# Reading the Trp71 face of RAV1: a minibinder, edit by edit

The most distinctive residue of this site is Trp71, a broad aromatic side chain on a strand of the target. The target is the DNA-binding protein RAV1 from Arabidopsis thaliana, a plant transcription factor. Beside Trp71 runs a loop holding Gly24, Lys25, Leu26, Asn27 and Arg28, and nearby lie Lys81, Ser84 and Arg85. The site therefore mixes a greasy, aromatic patch with a good deal of positive charge.

Every complex described here is a computed model, and every binding outcome is a prediction drawn from such models, not a measurement.

Target: GSSGSSGRSAEALFEKAVTPSDVGKLNRLVIPKHHAEKHFPLPSSNVSVKGVLLNFEDVNGKVWRFRYSYWNSSQSYVLTKGWSRFVKEKNLRAGDVVSFSRSNGQDQQLYIGWKSRSGSDLDASGPSSG

Starting binder: EPPLTPQQARDKAERRRRVMPLYRAQARALRRAKRAKARGDRARVRALLRRYRRLERRANAIIENAKHVPEEEGEKYAPIQNGLEGEYRKILQ

In silico complex, binder last:
Amino acid sequence: GSSGSSGRSAEALFEKAVTPSDVGKLNRLVIPKHHAEKHFPLPSSNVSVKGVLLNFEDVNGKVWRFRYSYWNSSQSYVLTKGWSRFVKEKNLRAGDVVSFSRSNGQDQQLYIGWKSRSGSDLDASGPSSG
Amino acid sequence: EPPLTPQQARDKAERRRRVMPLYRAQARALRRAKRAKARGDRARVRALLRRYRRLERRANAIIENAKHVPEEEGEKYAPIQNGLEGEYRKILQ
């Protein structure tokens, strides 16, 4: 597995262990309602339904744009548009943990990290000499 | 996202034909479970919620076993699944 996080000064917002549906072919991450309302408030019901684009920077400096919206049918907040690309690039699997944080600086930059549950020994080319 | 090939478009149409009836059956199971709960029939509620989960697994298998699911197709199914799960959780309350 792998792990990615920012080393910049940032406030941790929350973490989520992703479910099978979060990493499947539905192209959406469900954000727990209390975390969404606390950290990513949406200004109105019309804006909430259309969604807004949020930019998250990963540990490698890559910026990920996701559509963040409220789905009335399930009364849930979701990241869509672009989420499946993040899942694929980071090889996220059910049970892995994604983390969200915000810069303490004036820019209020959002960050996204992840931690694999399977560990980091999948590329074991090093043990042959050491 | 690139345009679908003709085969991918046919596969998408076939998936929809298989998946949508399963979602409708899930909704029916939930409506029946809600009525059973109102009557206090706990055994029937449990049986209908087990049926809901079996139908969910069938629908998920069709989607997840597909070779290619366009982002837009997944985004059409996801609100339906989330809505069904929301109703399921209300019955458990």
């Amino acid at each position: 597995g792998s792990s990615g996080s920012s080393g910049r000064s940032a406030e941790a917002l929350f973490e989520k262990a992703v479910t099978p549906s979060d990493v499947g072919k539905l192209n959406r991450l469900v954000i727990p309602k209390h975390h969404a309302e606390k950290h990513f408030p949406l200004p109105s019901s019309n804006v909430s339904v259309k969604g807004v684009l949020l930019n998250f920077e990963d540990v490698n400096g890559k910026v990920w744009r996701f559509r963040y919206s409220y789905w009335n049918s399930s009364q849930s907040y979701v990241l869509t548009k672009g989420w499946s690309r993040f899942v694929k690039e980071k090889n996220l699997r059910a049970g892995d943990v994604v983390s969200f944080s915000r810069s303490n600086g004036q820019d209020q930059q959002l960050y996204i990290g992840w931690k694999s549950r399977s560990g980091s020994d999948l590329d074991a080319s090093g043990p042959s000499s050491g | 996202e690139p345009p679908l090939t003709p085969q991918q478009a046919r596969d998408k149409a076939e998936r929809r034909r298989r998946v949508m009836p399963l979602y409708r059956a899930q909704a029916r199971a939930l409506r029946r479970a809600k009525r059973a709960k109102a009557r206090g029939d706990r055994a029937r509620v449990r049986a209908l919620l087990r049926r809901y989960r079996r139908l969910e697994r069938r629908a998920n298998a069709i989607i997840e076993n597909a070779k290619h699911v366009p982002e837009e197709e997944g985004e059409k199914y996801a609100p339906i699944q989330n809505g069904l799960e929301g109703e399921y959780r209300k019955i458990l309350q």

The starting binder is a 93-residue minibinder. In its modelled complex, the end of its helix 2 and the loop that follows meet the target's Lys25 loop, while its helix 3 runs past Asn27 and Leu26 to Trp71. Each trial changes the running best, which at first is this starting design.

## Trp71 and the Lys25 loop

Trial 1 is A78Q. The binder's Ala78, on helix 3, packs against the target's Leu26 and Trp71. With glutamine there, predicted binding is much weaker, and the running best stays as it was. The model finds no reliable placement for the variant, so its new contacts are unknown. A likely reason is size: glutamine is far bulkier than alanine at a spot already in close contact.

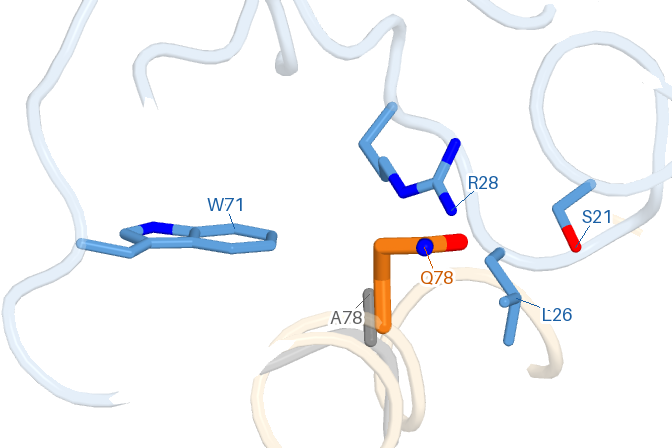
A78Q laid onto the earlier design's pose, with the old side chain in gray, the new one in orange and the target's Ser21, Leu26, Arg28 and Trp71 in blue. Dashes in these pictures mark polar contacts in a single prediction; the text counts only contacts that most of the models share.

Trial 2 is E64I, on helix 2. The binder's Glu64 packs on Gly24 and Lys25 of the target; its side chain hydrogen-bonds to the backbone of Lys25, and its own backbone makes another hydrogen bond to that residue. The variant is predicted to bind far more weakly and is dropped. It has no dependable pose, but isoleucine cannot make the side-chain hydrogen bond, which probably contributes.

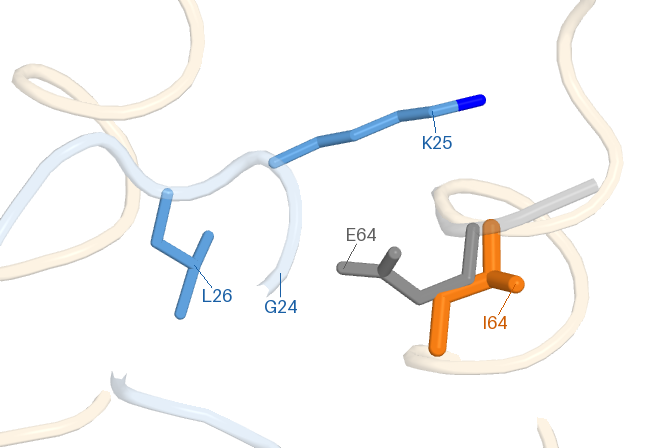
E64I laid onto the earlier design's pose, near the target's Gly24, Lys25 and Leu26.

Trial 3 is N65E, one residue along. The binder's Asn65 only grazes the target's Lys25. Predicted binding is weaker, a plain loss, and the running best is unchanged. The modelling leaves the variant's position uncertain. An added negative charge near a lysine might look helpful, so the contacts do not explain this result.

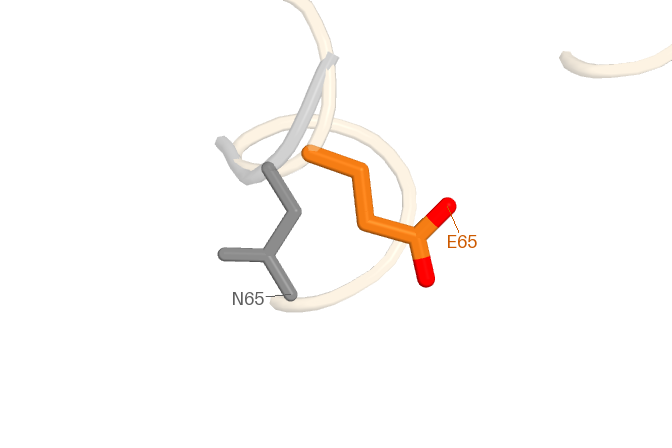
N65E laid onto the earlier design's pose, with no target residue close enough to be drawn.

## Helix 3, from Ser73 to Asn27

Trial 4 is G83I. The binder's Gly83 lies near the end of the helix 3 contact surface, just touching Ser73 and Ser74 in a target loop. The edit makes predicted binding much weaker, so Gly83 stays. No interface can be read with confidence for the variant; the branched bulk of isoleucine, where there was no side chain at all, may be hard to accommodate.

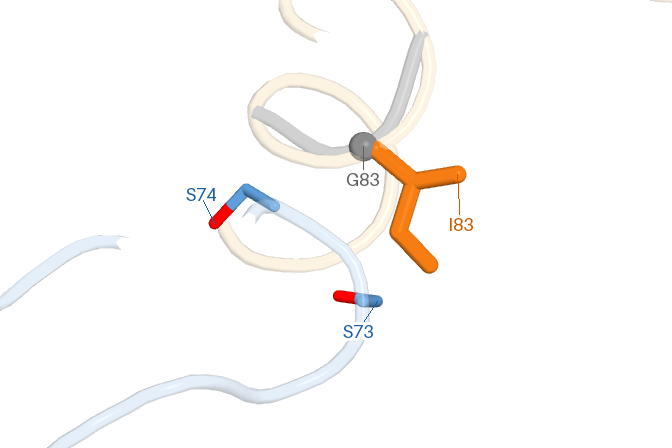
G83I laid onto the earlier design's pose, beside the target's Ser73 and Ser74.

Trial 5 is E75D. The binder's Glu75 packs on the target's Asn27 and hydrogen-bonds to it, and its side chain also hydrogen-bonds to the backbone of Lys81. The aspartate variant is predicted to bind much more weakly, and it is not carried forward. Its contacts cannot be trusted. Since the charge is the same, the shorter side chain is the likelier problem: it may not reach both partners.

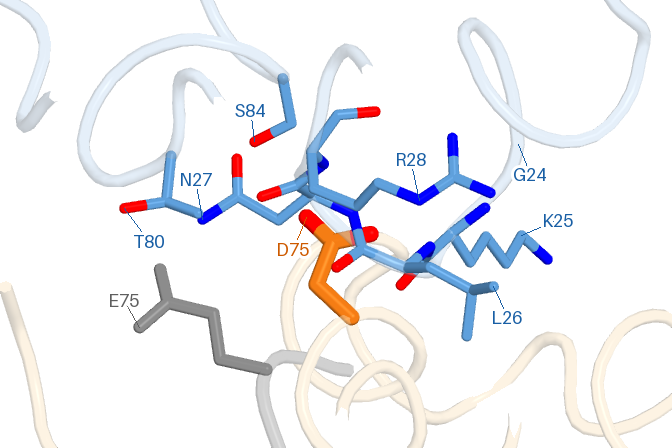
E75D laid onto the earlier design's pose, among target residues including Asn27, Arg28, Thr80 and Ser84.

Trial 6 is E75P, at the same position and against the same contacts with Asn27 and Lys81. Again predicted binding drops by a large margin, and Glu75 remains. The model commits to no clear pose. Proline has no acidic group to replace those side-chain hydrogen bonds, which may account for part of the loss.

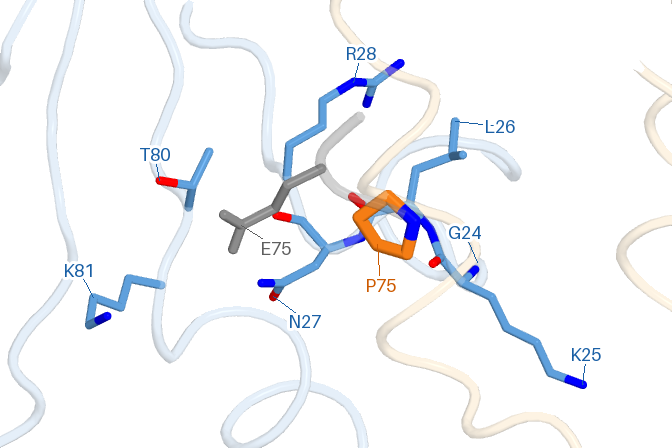
E75P laid onto the earlier design's pose, among target residues including Leu26, Asn27, Thr80 and Lys81.

## The binder's loop at Lys25 and helix 3 at Arg28

Trial 7 is A66T. The binder's Ala66 sits in the loop after helix 2, where its backbone hydrogen-bonds to the target's Lys25. The threonine variant is predicted to bind far more weakly, leaving the running best in place. How it would sit is unclear. Threonine still has a backbone to offer, so its extra bulk is a more plausible cause than a lost side-chain contact.

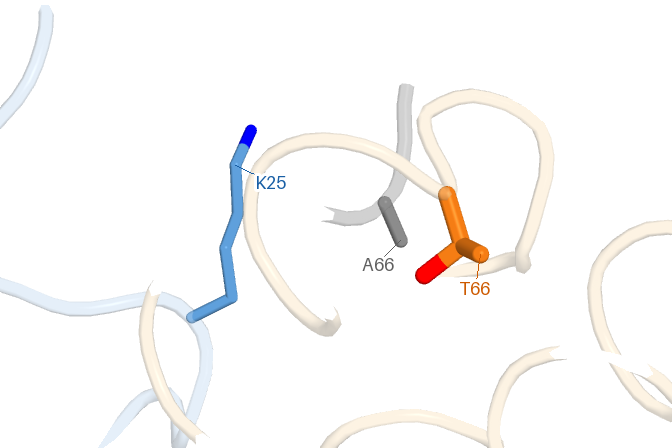
A66T beside the target's Lys25.

Trial 8 is N82S. The binder's Asn82, on helix 3, hydrogen-bonds to the target's Arg28 and packs on Trp71. Serine here brings a large predicted loss, and the edit is set aside. The variant's contacts are unresolved. Serine is smaller than asparagine and probably covers less of Trp71 while reaching less well toward Arg28.

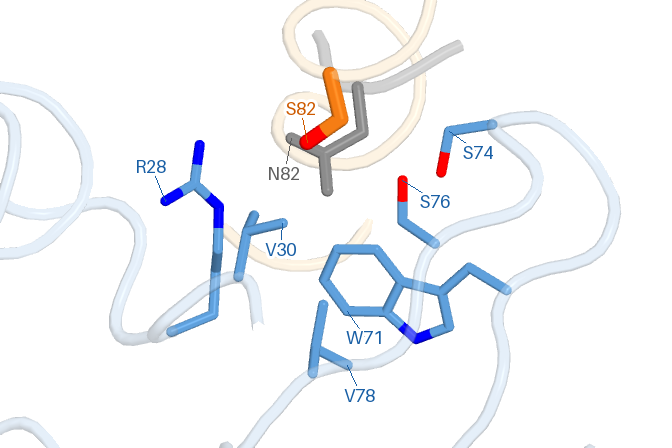
N82S near target residues including Arg28, Trp71, Ser74 and Ser76.

Trial 9 is Q81M. The binder's Gln81 makes only slight contact with the target's Ser21 and Leu26. Even so, predicted binding is much weaker with methionine, and Gln81 is kept. No credible arrangement emerges for the variant, and such light contacts do not explain so large a change.

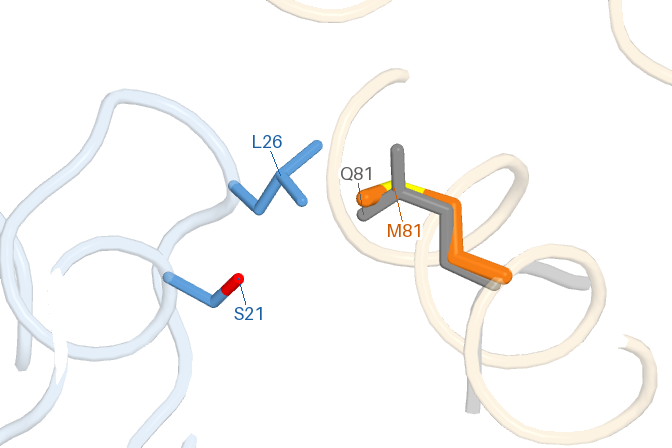
Q81M beside the target's Ser21 and Leu26.

Trial 10 is V69Y. The binder's Val69, in the loop before helix 3, packs on the target's Lys25. The tyrosine variant is predicted to bind much more weakly, so the running best does not move. Its pose is too uncertain to interpret, though a ring much larger than valine may not fit the space beside Lys25.

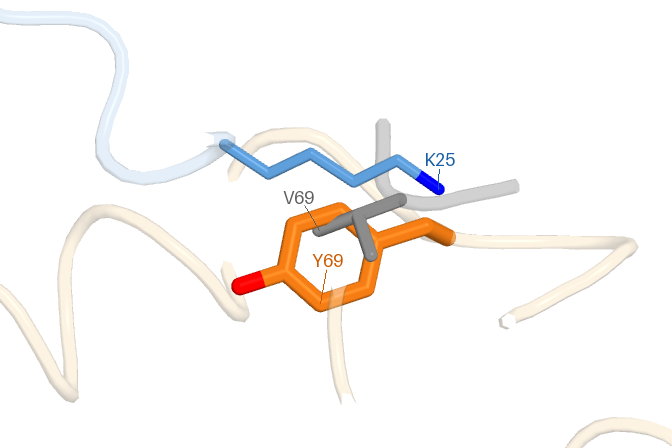
V69Y beside the target's Lys25.

Trial 11 is A66L, a return to the loop residue whose backbone hydrogen-bonds to Lys25. Predicted binding again falls a long way, and alanine stays. The model offers no firm placement. Leucine is greasy where threonine is polar, yet both are larger than alanine, which fits the idea that size matters here.

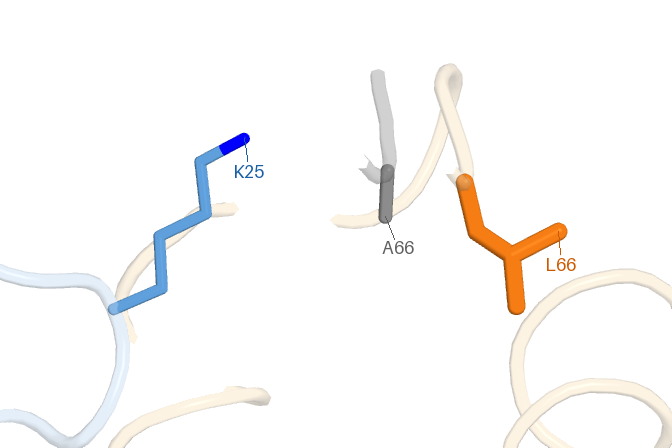
A66L laid onto the earlier design's pose, beside the target's Lys25.

## Helix 3 from Asn27 back to Trp71

Trial 12 is Y77I. The binder's Tyr77 has only a glancing contact with the target's Leu26. The isoleucine variant is predicted to bind more weakly, a clear loss, and is not kept. Its interface remains undefined, and the slight original contact gives little basis for a reason.

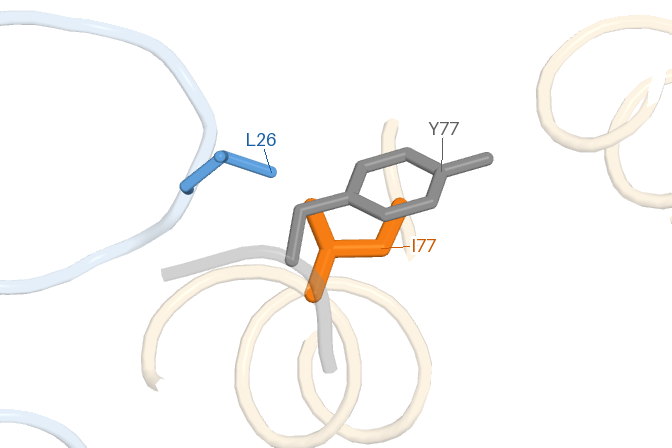
Y77I beside the target's Leu26.

Trial 13 is E71N. The binder's Glu71, early in helix 3, packs on the target's Asn27 and hydrogen-bonds to Ser84. With asparagine, predicted binding is far weaker, and the running best holds. There is no trustworthy view of the new contacts. Asparagine lacks glutamate's negative charge, a likely drawback with the target's Arg85 close by.

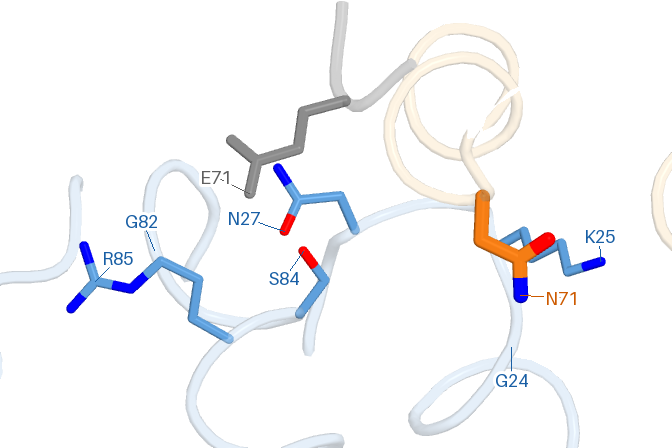
E71N laid onto the earlier design's pose, among target residues including Asn27, Ser84 and Arg85.

Trial 14 is A78M, again at the small residue packed on Leu26 and Trp71. The variant is predicted to bind much more weakly, and Ala78 survives. Its pose is not well determined. Methionine is nonpolar, unlike glutamine, so polarity alone does not account for both losses; added length might.

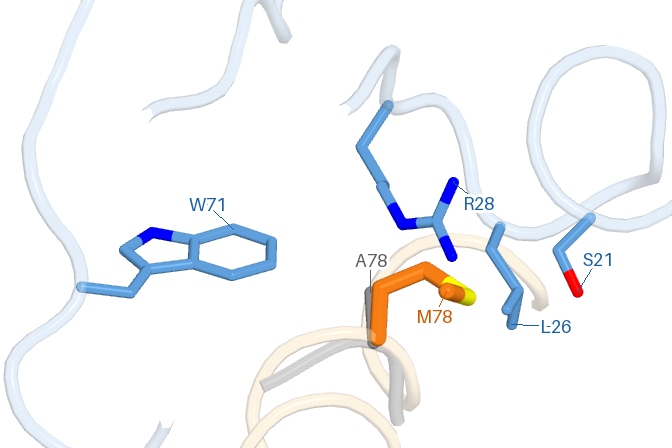
A78M laid onto the earlier design's pose, near the target's Ser21, Leu26, Arg28 and Trp71.

Trial 15 is P79H. The binder's Pro79 packs on the target's Trp71. Here predicted binding is much stronger, and P79H becomes the running best. His79 still packs on Trp71, perhaps more favorably because its ring is aromatic. Elsewhere, the binder's Glu75 gains a backbone-to-backbone hydrogen bond with Leu26, and Asn82 gains one to Ser76. These changes accompany the edit, and their separate contributions cannot be told apart.

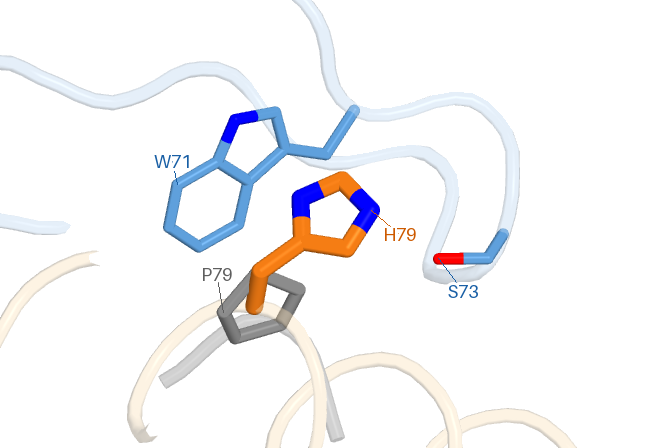
P79H beside the target's Trp71 and Ser73.

## Helix 3 across the Leu26 loop

Trial 16 is G74W, made on the design carrying His79. The binder's Gly74 lightly touches the target's Lys25 and Leu26. Predicted binding becomes much weaker, so the edit is discarded. The variant has no well-supported pose; tryptophan's bulk in place of glycine probably crowds this close approach.

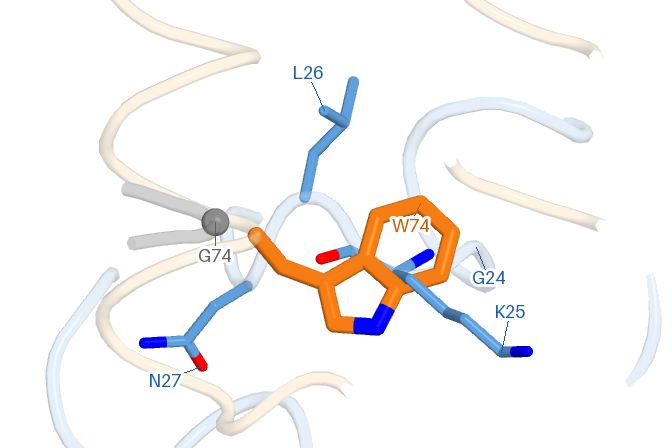
G74W laid onto the earlier design's pose, among the target's Gly24, Lys25, Leu26 and Asn27.

Trial 17 is E71L. In the running best, the binder's Glu71 packs on Asn27, hydrogen-bonds to it through its backbone, hydrogen-bonds to Ser84 and forms a salt bridge with Arg85. Leucine is predicted to bind far more weakly, and glutamate stays. The new contacts cannot be established, but leucine, like asparagine before it, carries no charge to pair with Arg85.

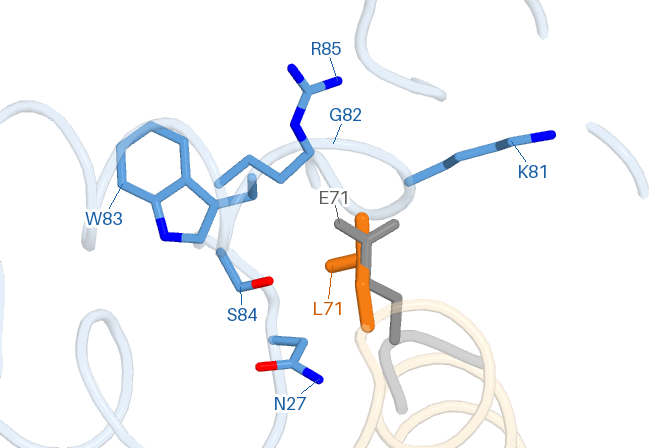
E71L among target residues including Asn27, Lys81, Ser84 and Arg85.

Trial 18 is N82D. The binder's Asn82 now packs on Trp71 and hydrogen-bonds to Ser76. With aspartate, the design is predicted to bind much more tightly, and it becomes the new running best. Asp82 keeps its packing on Trp71 and forms a salt bridge with Arg28, while the Ser76 hydrogen bond is no longer seen. Pairing opposite charges is the likely benefit.

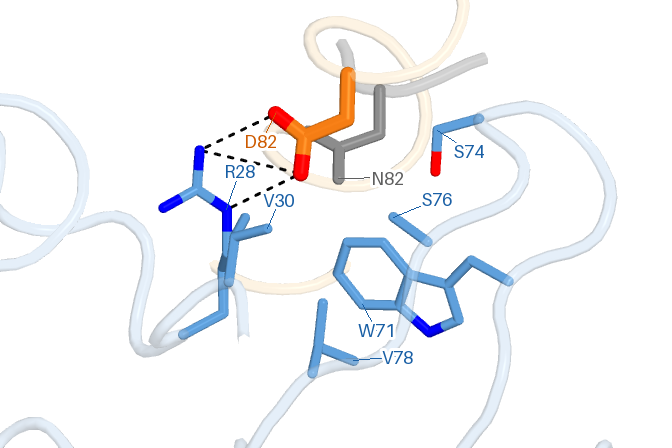
N82D near target residues including Arg28, Trp71, Ser74 and Ser76.

The overall best is this last design, which carries P79H and N82D. Its predicted binding is much stronger than the starting design's, and its modelled interface is well defined.

Final binder: EPPLTPQQARDKAERRRRVMPLYRAQARALRRAKRAKARGDRARVRALLRRYRRLERRANAIIENAKHVPEEEGEKYAHIQDGLEGEYRKILQ

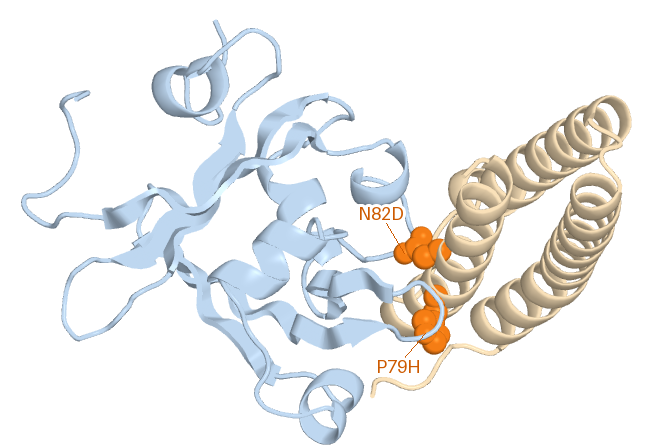
The whole final complex, with the target in pale blue, the binder in pale orange and the side chains that differ from the start as orange spheres.

## What this target wants from a binder

The predictions favor a helix laid across Trp71, with a small residue at binder position 78 and an aromatic, partly polar histidine at 79. Both longer side chains tried at 78 lose, whether polar or greasy. At 82, they favor an acid that can rest on Trp71 and pair with Arg28; asparagine is workable, while serine does much worse.

At the other end of helix 3, glutamate is favored at 71, where it meets Asn27, Ser84 and Arg85, and both uncharged replacements lose. Glutamate is also favored at 75, over a shorter acid and over proline, though its modelled contacts shift between the starting and final designs.

Around Lys25, the predictions favor glutamate at 64, alanine at 66 and valine at 69. The larger residues tried at 66 and 69 all lose, as do those replacing the glycines at 74 and 83. Light contact is no license to change a residue: the edits at 65, 77 and 81 also weaken predicted binding, for reasons the contacts leave open. Most losing variants lack a reliable pose, so the reasons given for them remain inferences.